Biochemist: The target is a fibronectin type III domain-containing protein from Listeria monocytogenes.

Target sequence: MLLLLNPNAPRKVTNVKSTNITPTGADISWNSVTGANSYVIRYGVDGQTNDRLHYSETASFTLDDAVFAGELAGLKVNVYIQAFEKIYTGADEIAKANAAMVDNADVWSNVCTIDFPSK

Starting minibinder sequence: QELTVDELESLIFNTRVRMVVAFDPEIQALGIVPGHADAMGYGALEGDPNLTPEQRRLIRIFKELLRLHRRAVRRAARQ

Co-folded model of the target and the binder:
């Protein structure tokens, strides 16, 4: 039985936008989703295969050099958001994101692409 | 109704996350989701008698999603 979409998951996130884009970071926001209490952020460098996850309990997230653990300047980064009904616990934001994905992952938003300026 | 290309790509990514959790907890702890080639490496283990039931289930789901994705892409290209 292959039933992988979850009818009980919150609706697909829309209107993912970036603002305050600098060589070291950007603010990302989206429309809050009825019934959602947390969000997983998926991000990765365009053309590379190893995306990363993060976690937020609000309809916003700041991606900066500290979160990225590297230099964002000059990179093209793709961002996707997914909404979750529950709030997850864990040792850190990565653990919370993984718990959410294992529990109830469904559909990702459309991509938000950020072209980080050079220094 | 058949799943769209976008829905299948979401499900494939979600399955890769679950596979990382099931196969490589150290990589999971770093928040890295290995790409398609690494997930194909997990799939190559399908005959291993030491797999857990969850590992076997995830391999079967991943392979079925890849088949469905190929079909959906071909359908979209014919339109």

Structural biologist: All the structures and binding effects discussed here are computed predictions, not measurements.

Biochemist: How does Asn14→Trp in the binder look for binding?

Structural biologist: Poor; predicted binding deteriorates sharply. Asn14, in helix 1, rests against target Met101 and Ala105 and hydrogen-bonds to Trp108 and the backbone of Asp106. With tryptophan, the binder cannot be placed reliably on the target. The bulky ring probably neither fits this site nor replaces the amide's bonds. The starting design remains the current lead.

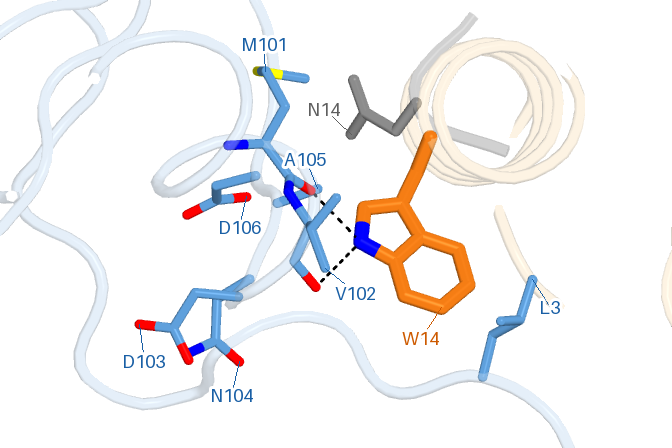
Binder Asn14→Trp, with the old side chain gray, the new one orange and target residues, including Met101, Ala105 and Asp106, blue. Throughout, dashed lines are the polar contacts of just the one model drawn; only those that persist from model to model count as bonds in the text.

Biochemist: Is the Ala29→Ser version a better binder than the current lead?

Structural biologist: No, they are predicted to be on par, so alanine stays. Either residue at this helix 2 position only grazes target Ile94, and the added hydroxyl finds no partner on the target.

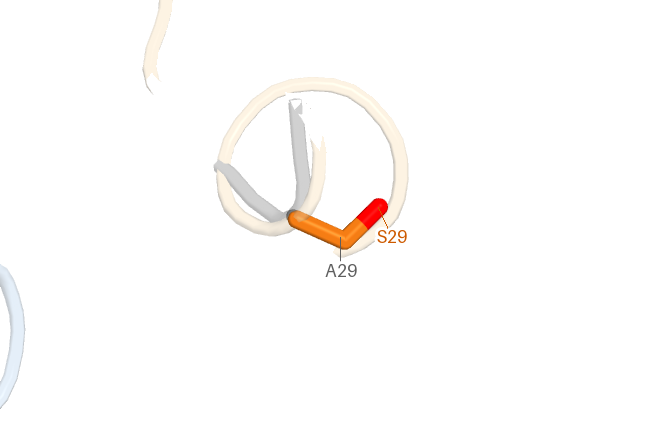
Binder Ala29→Ser, with no target residue near enough to draw.

Biochemist: Does the Glu64→Asp variant hold onto the target as well as before?

Structural biologist: Yes, about as well in the model. Glu64, in helix 4, lies against target Leu2, while the shorter aspartate makes no lasting contact. That interaction seems to contribute little. The substitution is not kept.

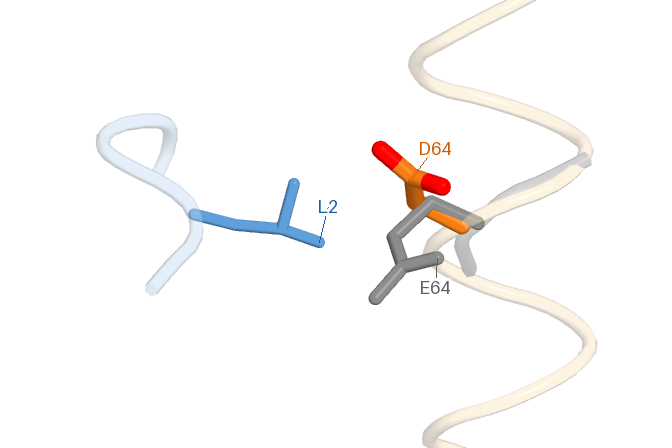
Binder Glu64→Asp beside target Leu2.

Biochemist: Does Asp38→Glu lose or gain affinity?

Structural biologist: It gains predicted affinity and becomes the current lead. Both residues, in helix 3, only brush target Asn50, and elsewhere binder Glu64 loses its contact with target Leu2. Glutamate's extra reach might suit the polar Asn50, but these contacts do not explain the gain.

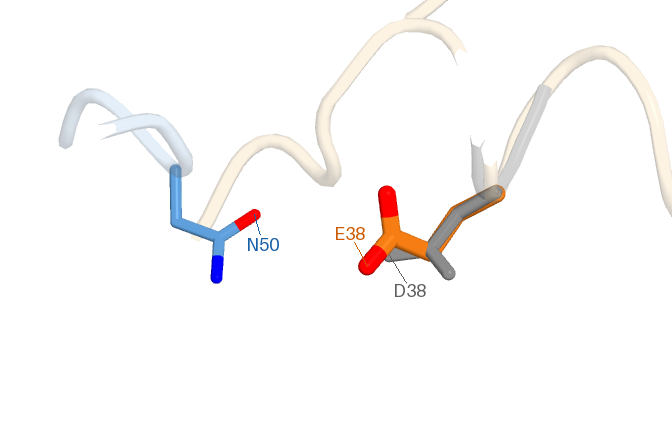
Binder Asp38→Glu beside target Asn50.

Biochemist: Is binding worse or better with Ser10→His?

Structural biologist: Worse, by prediction, so serine stays. Ser10, in helix 1, sits against target Val107 and hydrogen-bonds to the backbone of Trp108. Histidine leans on Trp108 but loses that bond. A small hydroxyl can probably approach the target backbone in a way the ring cannot.

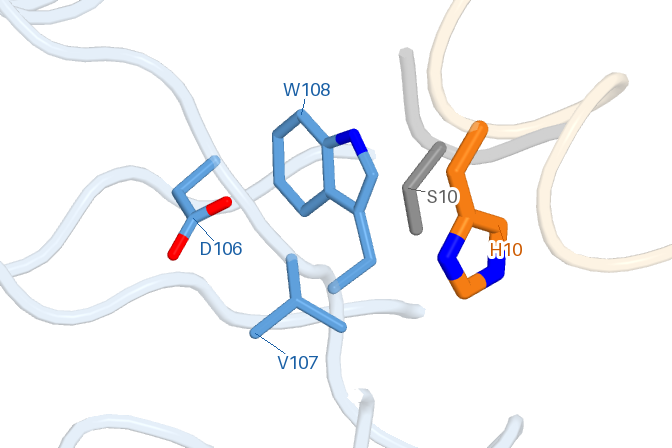
Binder Ser10→His with target Asp106, Val107 and Trp108.

Biochemist: True or false: relative to the current lead, Arg60→Trp would favor binding.

Structural biologist: False; computed binding is essentially unaffected. Arg60, in helix 4, has no persistent target contact, whereas tryptophan reaches target Leu2. That leucine lies at the chain's tip and may be too mobile to reward the extra hydrophobic contact. Arginine stays.

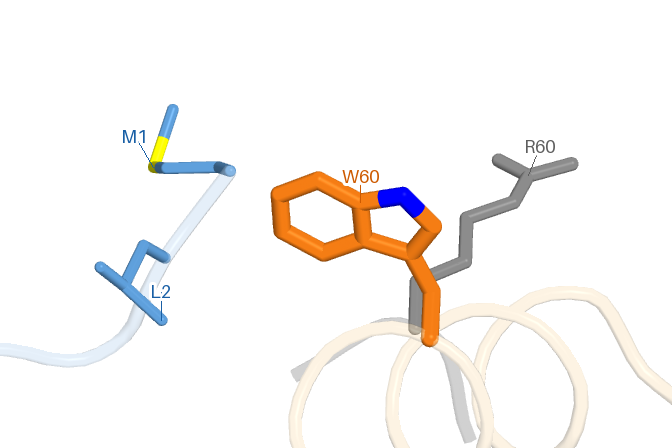
Binder Arg60→Trp with target Met1 and Leu2.

Biochemist: How does Arg18→His look for binding?

Structural biologist: Unremarkable, with predicted binding about the same. Arg18, in helix 1, touches target Val102 and hydrogen-bonds to the backbone of Met101. Histidine keeps only the Val102 contact, which suggests the bond is dispensable. The current lead stands.

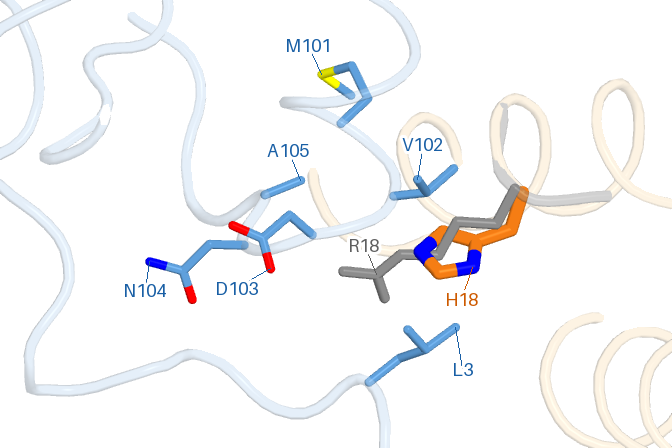
Binder Arg18→His with target residues including Met101 and Val102.

Biochemist: Is the Pro53→Glu version a better binder than the current lead?

Structural biologist: No, the predictions put them level. Neither residue at this helix 4 position engages the target steadily, so the new charge presumably has nothing to act on. Proline stays.

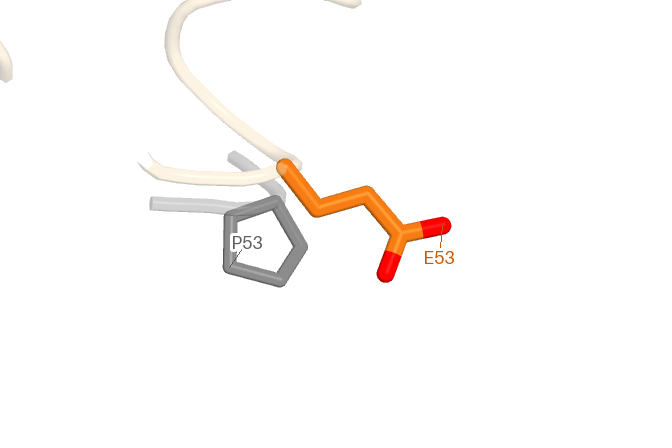
Binder Pro53→Glu, with no target residue near enough to draw.

Biochemist: Does the Arg18→Leu variant hold on as well as the current lead?

Structural biologist: Yes, it is expected to hold about as well. Leucine gives up the hydrogen bond to target Met101, keeps the Val102 contact and adds one with target Leu3. As with histidine, losing arginine's bond seems to cost little, and the added nonpolar contact brings no clear benefit. Arginine is retained.

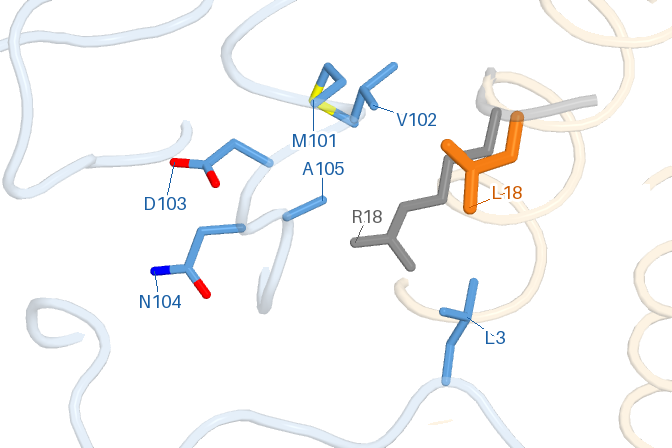
Binder Arg18→Leu with target residues including Leu3, Met101 and Val102.

Biochemist: Does Val33→Ser lose or gain affinity?

Structural biologist: It loses a great deal of predicted affinity and is dropped. Val33, in a binder loop, makes a backbone-to-backbone hydrogen bond with target Asp51 and nestles against Leu53. Serine merely skims target Thr49 and Asn50. Binder Gly31 also loses its backbone bond with target Leu53, and binder Ile32 its contact with target Asn50. Valine's nonpolar branch likely holds the whole loop where the backbones can pair.

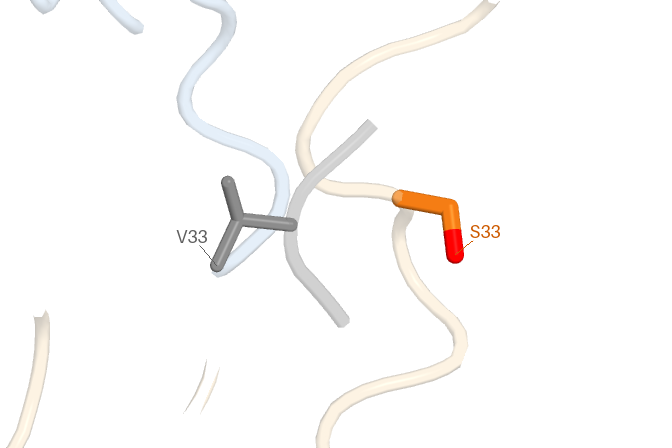
Binder Val33→Ser, with the old binder laid onto the new pose and no target residue near enough to draw.

Biochemist: Is binding worse or better with Arg18→Pro?

Structural biologist: Far worse in the prediction, so arginine stays. Where Arg18 meets target Met101 and Val102, the proline variant has no dependable bound arrangement. Since histidine and leucine are tolerated, the likely cause is the backbone: proline lacks an amide hydrogen and could distort helix 1.

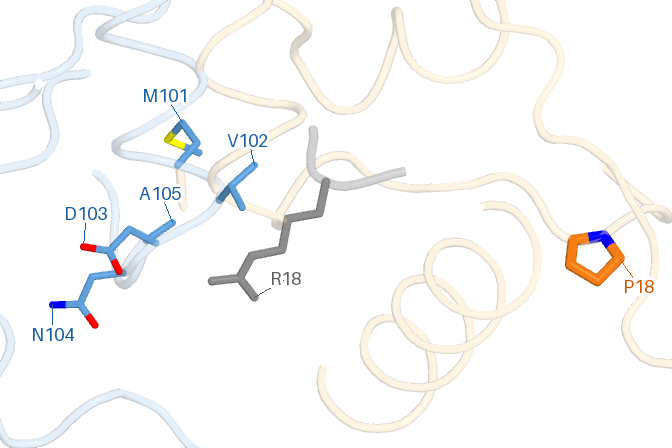
Binder Arg18→Pro laid onto the earlier design's pose, with target residues including Met101 and Val102.

Biochemist: True or false: Ile61→Val would favor binding.

Structural biologist: False; modelled binding hardly changes. Both side chains lie against target Leu3 from helix 4, so the smaller one apparently suffices. The current lead keeps isoleucine.

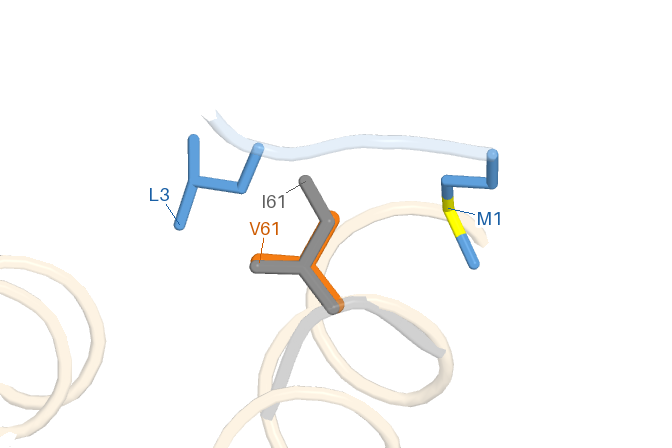
Binder Ile61→Val with target Met1 and Leu3.

Biochemist: How does Gly35→Asn look for binding?

Structural biologist: Promising: predicted binding improves, and this step is carried forward alongside Glu38. Gly35, in the binder loop, hydrogen-bonds through its backbone to target Asn50. Asparagine instead rests on target Thr49 and hydrogen-bonds to it, while binder Glu38 and the Val33 backbone gain bonds to target Asn50. The benefit plausibly comes from this wider network along a polar target loop.

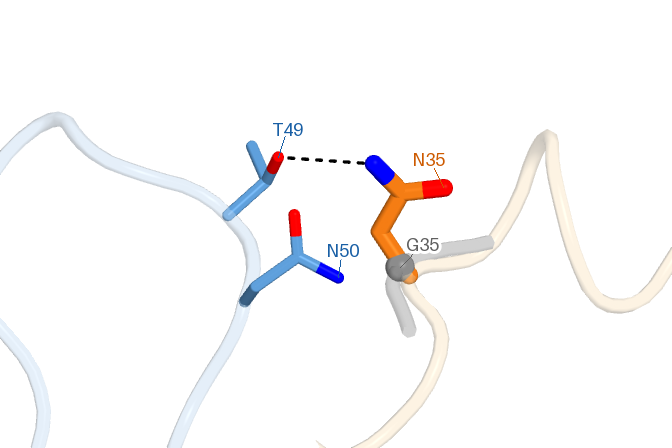
Binder Gly35→Asn with target Thr49 and Asn50.

Biochemist: Is the Gln28→Ala version a better binder than the current lead?

Structural biologist: Yes, it is predicted to be far better, and it becomes the current lead. Binder position 28, in helix 2, hydrogen-bonds through its backbone to target Asn98 both before and after, so the contacts leave the gain unexplained. Alanine may stabilize the helix or spare it from accommodating a long, flexible side chain.

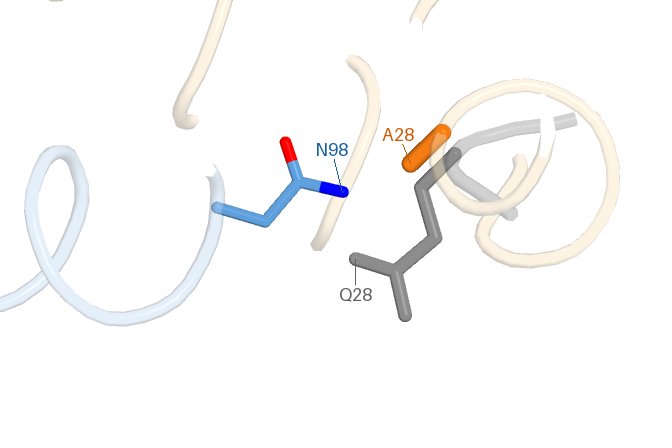
Binder Gln28→Ala beside target Asn98.

Biochemist: Does the Ala29→Gly variant still hold onto the target as well?

Structural biologist: Yes, about as well by computation. Both residues make only glancing contact with target Ile94 and Asn98. Together with the serine result, this suggests that alanine's methyl group matters little here. Glycine is not adopted.

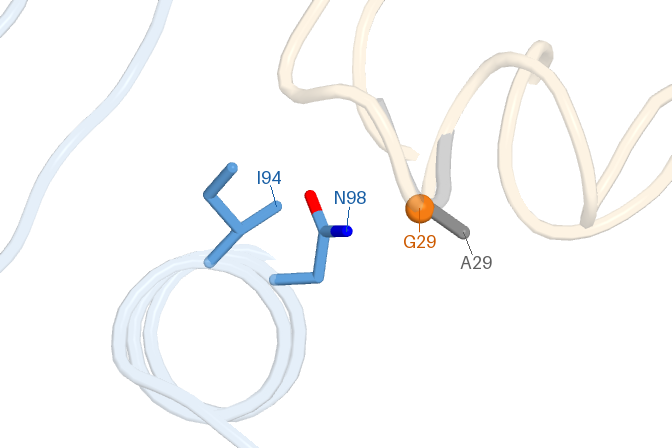
Binder Ala29→Gly with target Ile94 and Asn98.

Biochemist: Does Ile61→Gln lose or gain affinity?

Structural biologist: Neither, as predicted, so isoleucine stays. In the current lead it touches target Leu2 and Leu3. Glutamine keeps only the latter, while binder Leu68 picks up target Leu2. As with valine, this patch appears accommodating.

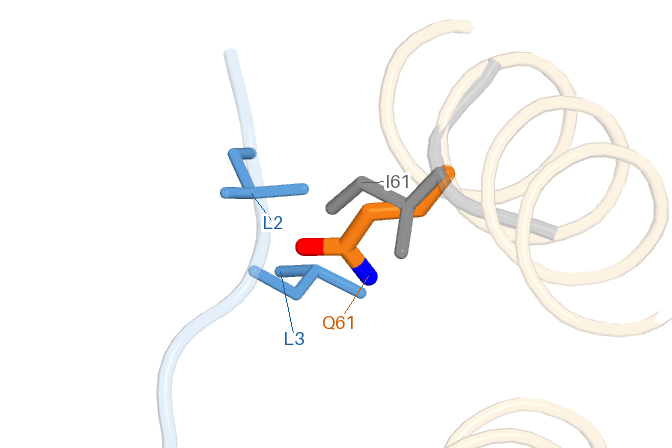
Binder Ile61→Gln with target Leu2 and Leu3.

Biochemist: Is binding worse or better with Leu30→Glu?

Structural biologist: Neither; expected binding is about unchanged. Leucine and glutamate alike scarcely reach target Ile94 from helix 2, so the charge can probably remain in water. Leucine stays.

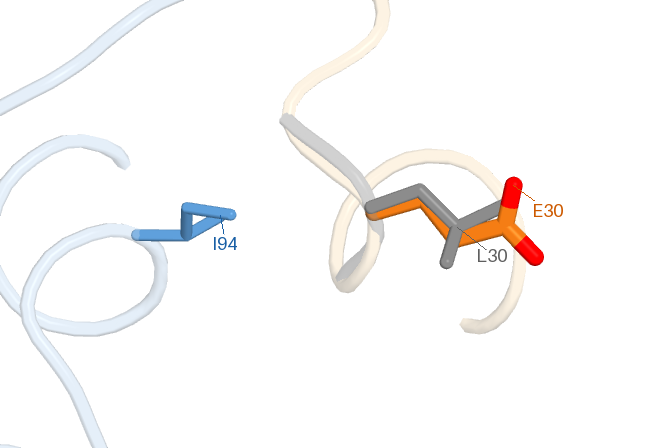
Binder Leu30→Glu beside target Ile94.

Biochemist: Which design ranks best overall?

Structural biologist: The one carrying Gln28→Ala + Gly35→Asn + Asp38→Glu. Its predicted binding is far better than the starting design's, and its interface is modelled with confidence.

Its sequence: QELTVDELESLIFNTRVRMVVAFDPEIAALGIVPNHAEAMGYGALEGDPNLTPEQRRLIRIFKELLRLHRRAVRRAARQ

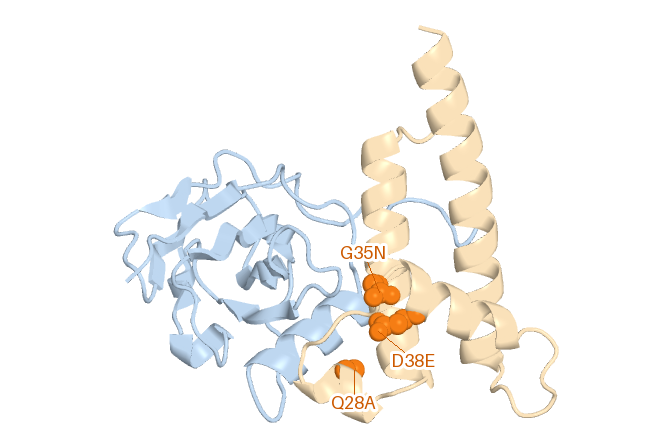
The whole final complex, with the target pale blue, the binder pale orange and the side chains that differ from the start as orange spheres.

Biochemist: What does this target want from a binder?

Structural biologist: The predictions favor a helix 1 that combines nonpolar packing with compact hydrogen-bonding side chains. Binder Phe13, Val17 and Val21 together cover target Leu53, Met101, Val102 and Trp108, although no step tests them. Binder Ser10 and Asn14 bond to the target at Asp106 and Trp108, and the larger rings tried in their place are disfavored. Binder position 18 accepts arginine, histidine or leucine, but proline should be avoided.

In the binder loop, the predictions favor backbone pairing of Gly31 and Val33 with target Leu53 and Asp51, with nonpolar valine much preferred to serine at 33. Nearby, they favor binder Asn35 and Glu38 as polar partners for target Thr49 and Asn50, and a small alanine over glutamine at binder position 28, beside target Asn98.

The substitutions tried at binder positions 29 and 30 and along helix 4 make little predicted difference, even when they add or remove contact with the target's N-terminal leucines.